# Nanobody variants against an archaeal cobalt chelatase

Target, a cobalt chelatase from Archaea: MKINSSEVSTEGGIMSTRITVCNACCCGNVAKGNKEVPVQELRQAWKDNDLGQNAKLTISSCLGPCSHKNVVLITNQAERTWLGGIDSDEQYQEIIDWAVILEKQNPEAKLPDSLSSLKFNP

Starting nanobody, numbered sequentially along the chain: QVQLQESGGGLVQPGGSLRLSCAASGFFFMFYLPYWVRQAPEKGLEWVSTIIGSGPETYYADSVKGRFTVSRDNAKNTLYLQMNSLKPEDAAQYYCAKLGEDEYGPLGLYRGQGTQVTVSS

Modelled complex:
Amino acid sequence: MKINSSEVSTEGGIMSTRITVCNACCCGNVAKGNKEVPVQELRQAWKDNDLGQNAKLTISSCLGPCSHKNVVLITNQAERTWLGGIDSDEQYQEIIDWAVILEKQNPEAKLPDSLSSLKFNP
Amino acid sequence: QVQLQESGGGLVQPGGSLRLSCAASGFFFMFYLPYWVRQAPEKGLEWVSTIIGSGPETYYADSVKGRFTVSRDNAKNTLYLQMNSLKPEDAAQYYCAKLGEDEYGPLGLYRGQGTQVTVSS
Repeated sequence: MKINSSEVSTEGGIMSTRITVCNACCCGNVAKGNKEVPVQELRQAWKDNDLGQNAKLTISSCLGPCSHKNVVLITNQAERTWLGGIDSDEQYQEIIDWAVILEKQNPEAKLPDSLSSLKFNP
Repeated sequence: QVQLQESGGGLVQPGGSLRLSCAASGFFFMFYLPYWVRQAPEKGLEWVSTIIGSGPETYYADSVKGRFTVSRDNAKNTLYLQMNSLKPEDAAQYYCAKLGEDEYGPLGLYRGQGTQVTVSS
């Protein structure tokens, strides 16, 4: 794996994927039994793993689907994908792992099966 | 404060094996892409291995493929490097590392003090 590759010719906007992590309403609402969203840790990991060109992080307010607990919305030019029921640090780790692959290896990488099982239709 | 502490180095014969460990603290280890790097005397720093997440996404320099295996235990905040079939050219100071920046610096490689691997002739 090359950390320093600067010769990528892919257009960021066309190939980029936005990972929007909800942190409002039911997302991260510990009083309702939902997992606290590790916002500071996610932001720091994005910075320190040198992400942000092909895999973008957004921490957002309420995204709407409150019945699905902690929600992440994945968008690119072609589609929108909703993940719900995120309830562990390991699942956020899997999102970071996928973002690293998008950023450094394959901007078209598919979601791993473990995250695909969290998909829902709002 | 970020701390990375390598251990497990030593003197081995050619063809021998060592297992290096790196204890991490002061940051949320499981969210970070860790690296093994090494430096032989009077040479530059050489990337050895990286693991994404808990595996199986492992990556190696061509010089060590098939002989070295990287792994991690996120519950113990520990990175490992199993080194088999060691050769004299593997002799080096081995470091575990992560990317990061200090308050006023550019993104750079943070590493520990390292652990010495010596392969006897």

All structures and binding effects here are computed, and would need confirming by experiment.

1. Against the starting nanobody, which is the first template, the L99F variant loses heavily on predicted affinity. L99 in CDR3 only grazes target D48 and D50, yet with phenylalanine there the binder has no reliably modelled position. A rigid aromatic ring may fit poorly beside these acidic residues. The template keeps L99.

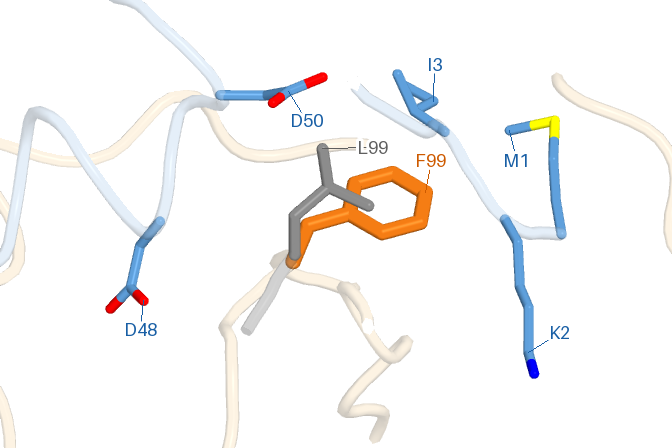
L99F near target M1, K2, I3, D48 and D50, with the old side chain gray, the new one orange and target residues blue. Dashes in these pictures mark polar contacts in a single prediction; the text counts only contacts that most of the models share.

2. With L33N, the binder is expected to bind the target far less avidly. L33 in CDR1 hydrogen-bonds through its backbone to target N49 and rests against target K104, while the variant yields no dependable complex. Asparagine could offer the same backbone bond, so the likelier cause is the loss of nonpolar packing. L33 stays.

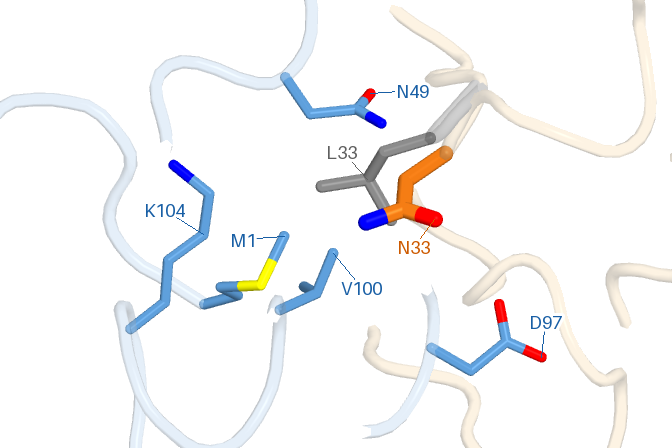
L33N laid onto the template's pose, with target M1, N49, D97, V100 and K104.

3. I52F is predicted to destabilize the complex severely. I52 in CDR2 lies against D97 and V100 on a target helix, and the F52 variant cannot be placed with any certainty. Both side chains are hydrophobic, which suggests that the ring's size or shape is the problem. The mutation is dropped.

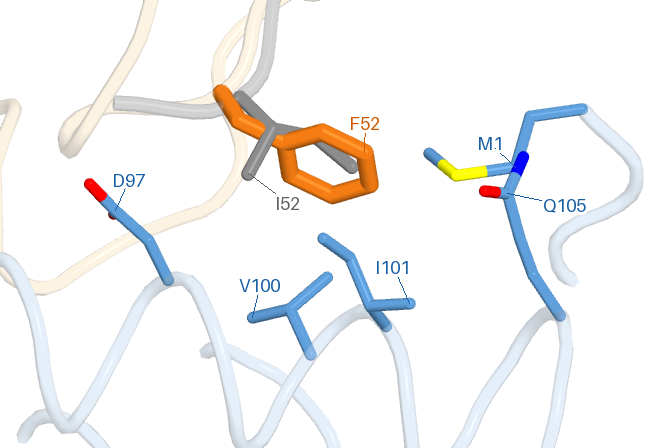
I52F laid onto the template's pose, with target M1, D97, V100, I101 and Q105.

4. For the M30G variant, the modelled interface binds far worse. M30 in CDR1 packs against target D89, E90 and Q93, and no convincing binding mode emerges with glycine. Removing the side chain probably costs that packing and may also loosen the loop. The template keeps M30.

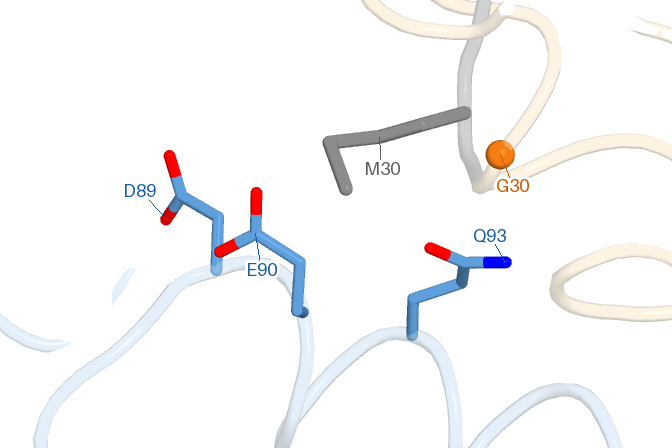
M30G laid onto the template's pose, with target D89, E90 and Q93.

5. Against the template, the P56K variant wins on predicted affinity by a wide margin. Neither residue at this CDR2 position keeps a contact with the target. Nearby, however, binder S54 gains backbone and side-chain hydrogen bonds to target D97, while binder E57 loses its packing against target I101. Replacing the rigid proline may let the loop settle toward D97. P56K enters the template.

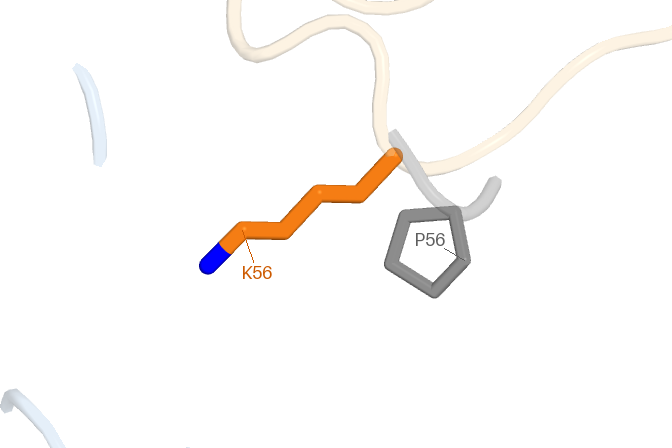
P56K, with no target residue close enough to be drawn.

6. With P106E, the binder is expected to bind more avidly. This CDR3 position makes no lasting target contact before or after, so the contacts do not explain the gain. An effect on the loop's shape is one possibility. P106E is carried forward with P56K.

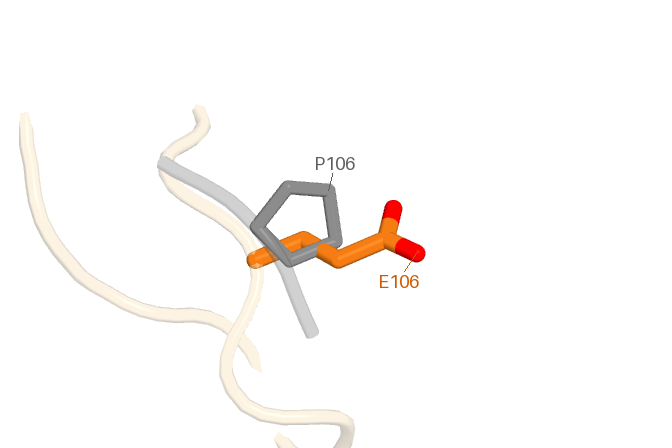
P106E, with no target residue near enough to show.

7. L99R leaves the computed stability of the complex about unchanged. Where leucine only brushes target D48 and D50, arginine packs against D50 and forms a salt bridge with it. A flexible, positive side chain seems to suit this acidic patch better than phenylalanine does, though the cost of taking charges out of water may cancel the benefit. L99 stays.

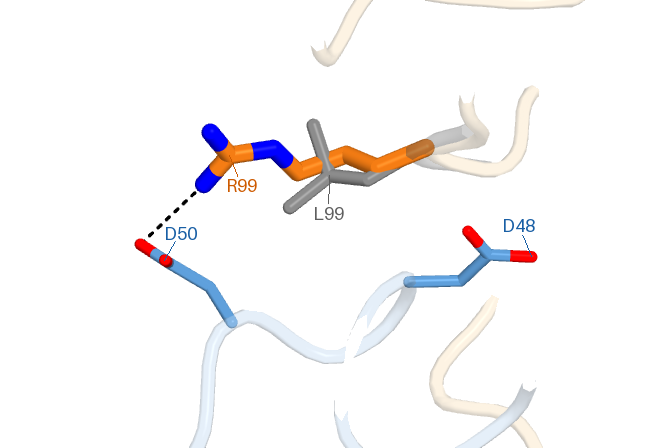
L99R beside target D48 and D50.

8. For the P34M variant, the interface is predicted to bind better. Neither residue at this CDR1 position holds a target contact, but others gain some: the backbones of binder M30 and G53 hydrogen-bond to target Q93, and binder L33 now packs against target N49. The benefit is probably indirect, through the way CDR1 sits. P34M joins the template.

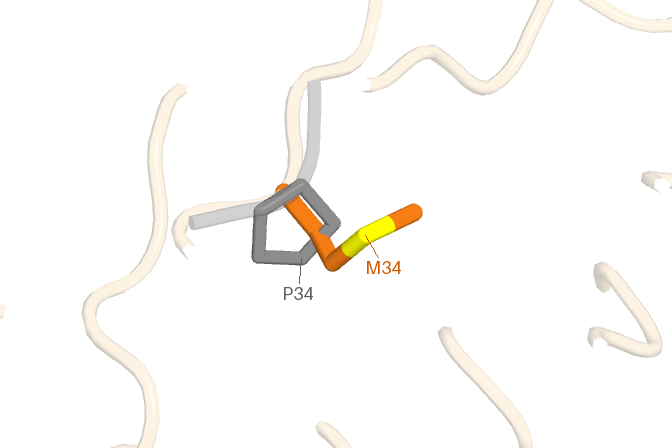
P34M, with no target residue close enough to be drawn.

9. Against the template, the Y32K variant roughly ties on predicted affinity. Y32 in CDR1 lies against target A45 and D48 and hydrogen-bonds to D48. Lysine keeps that packing, extends it to target Q44 and forms a salt bridge with D48. The exchange appears to be an even one, and Y32 stays.

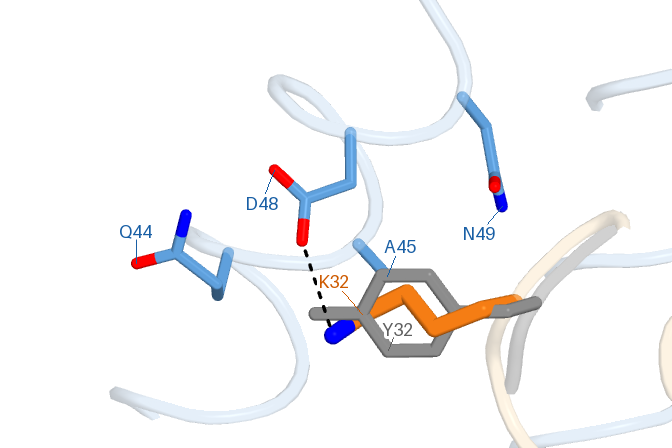
Y32K beside target Q44, A45, D48 and N49.

10. With G53K, the binder is expected to bind far less avidly. The backbone of G53 in CDR2 hydrogen-bonds to target Q93 and D97, whereas the lysine variant finds no reliable placement. With the backbone this close to the helix, a long side chain may have too little room, even though its charge complements D97. The mutation is dropped.

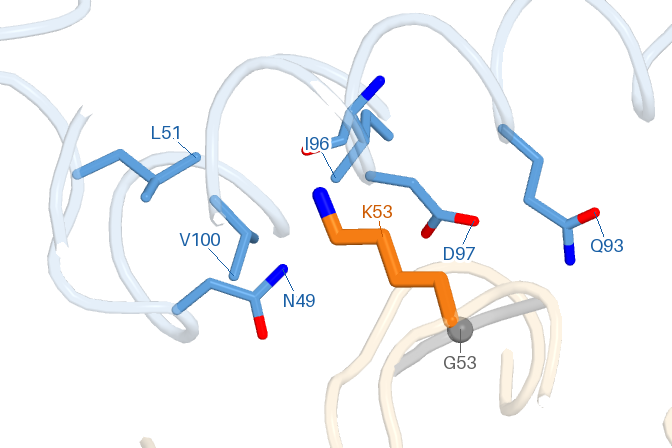
G53K laid onto the template's pose, with target N49, L51, Q93, I96, D97 and V100.

11. Y32T leaves the modelled complex about as stable as before. Threonine gives up the tyrosine's packing against target A45 and D48, along with its hydrogen bond, and only skims target N49. That these losses cost so little suggests the Y32 side chain is a minor contributor. The template is unchanged.

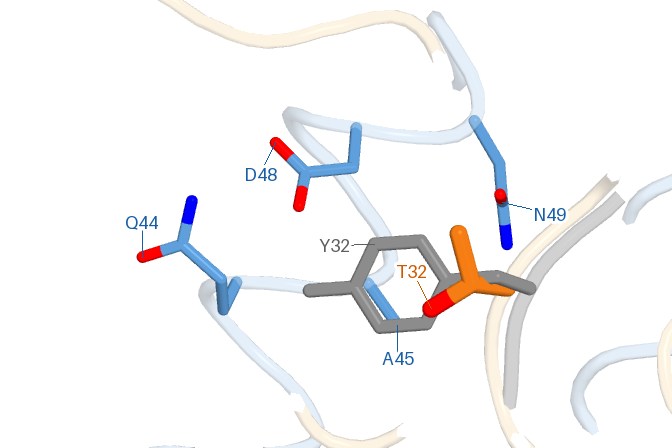
Y32T beside target Q44, A45, D48 and N49.

12. For the Y32F variant, predicted binding is much the same. Phenylalanine lies against target Q44, A45 and D48 but lacks the hydroxyl that bonds to D48. As with threonine, that hydrogen bond looks dispensable, perhaps because water can take its place. The template keeps Y32.

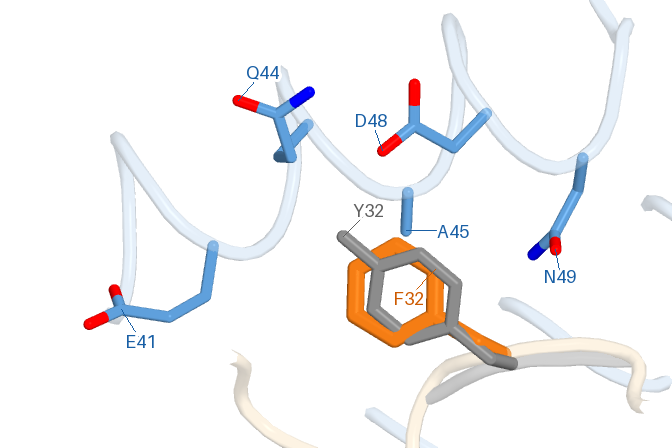
Y32F beside target E41, Q44, A45, D48 and N49.

13. The G53T variant about ties with the template on computed affinity. Threonine preserves the backbone hydrogen bonds to target Q93 and D97, and adds packing and a side-chain hydrogen bond to D97. The site apparently accepts a short side chain where lysine fails, but the added contacts bring no clear gain. G53 stays.

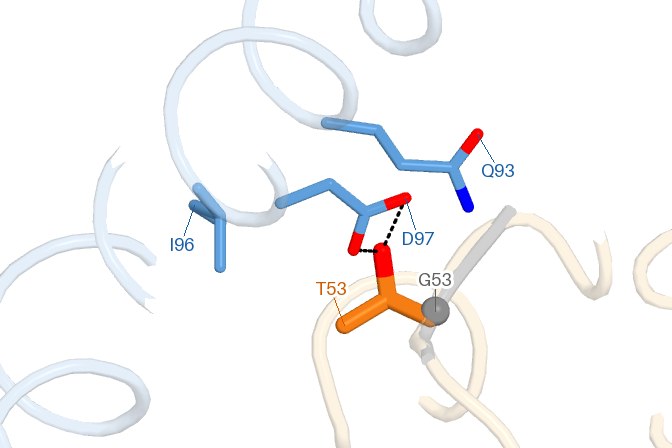
G53T beside target Q93, I96 and D97.

14. With E103R, the binder is expected to bind much as before. Neither glutamate nor arginine at this CDR3 position engages the target consistently, which probably explains why reversing the charge matters so little. The mutation is not kept.

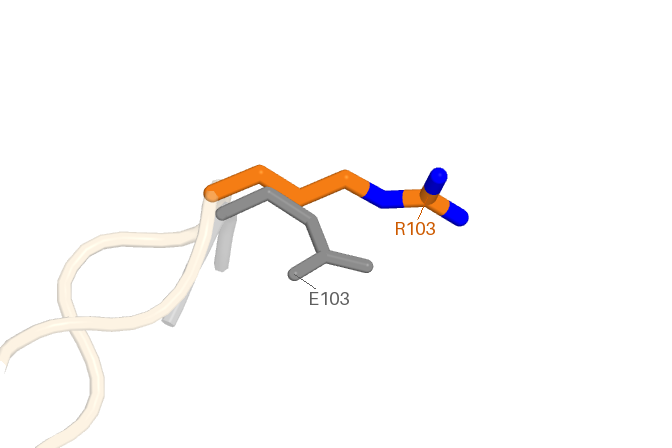
E103R, with no target residue near enough to show.

15. E57I leaves the predicted stability of the complex essentially unchanged. E57 in CDR2 only just reaches target I101, while isoleucine packs against it. The nonpolar pairing is a natural match, but it may be too peripheral to add much. The template keeps E57.

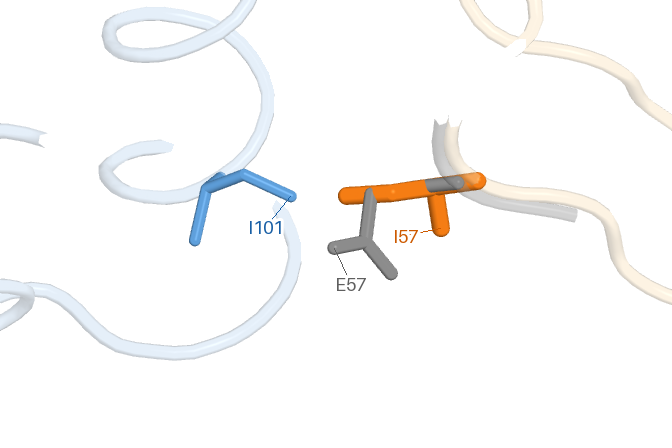
E57I beside target I101.

The best design overall is P34M+P56K+P106E, which is predicted to bind far better than the starting nanobody and has a confidently modelled interface.

Final sequence: QVQLQESGGGLVQPGGSLRLSCAASGFFFMFYLMYWVRQAPEKGLEWVSTIIGSGKETYYADSVKGRFTVSRDNAKNTLYLQMNSLKPEDAAQYYCAKLGEDEYGELGLYRGQGTQVTVSS

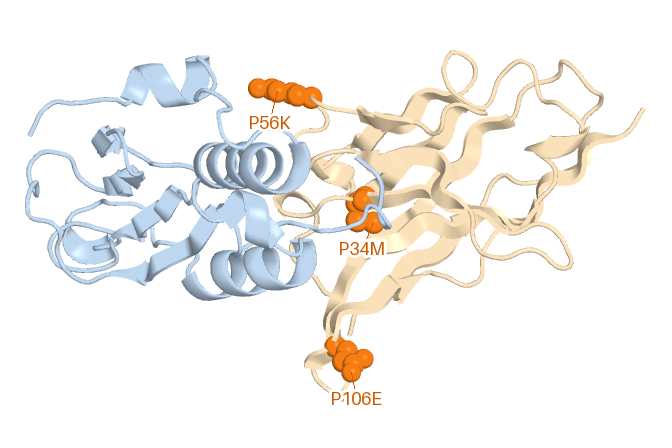
The whole final complex, with the target pale blue, the binder pale orange and the side chains that differ from the start as orange spheres.

For this target, the predictions favor a binder that sets CDR1 and CDR2 closely against the helices. Binder F31 is central, packing among target P38, E41, L42, A45, Y92, Q93 and I96, and binder F28 covers target E41 and D89. In CDR3, K98 forms a salt bridge with target D48. No variant tests these binder residues, so their roles rest on the modelled structure alone.

Among the tested binder positions, the predictions favor methionine at 30, an aliphatic side chain such as leucine at 33 and isoleucine at 52, and glycine or a short residue at 53. They also favor methionine at 34, lysine at 56 and glutamate at 106 over proline. These probably act indirectly, and those at 34 and 56 come with added hydrogen bonds to target Q93 and D97, respectively.

The mutations to avoid are phenylalanine at binder 52 or 99, lysine at 53, asparagine at 33 and glycine at 30. Positions 32, 57 and 103 tolerate the substitutions tried, and an added salt bridge from 32 or 99 to target D48 or D50 does not by itself improve predicted binding.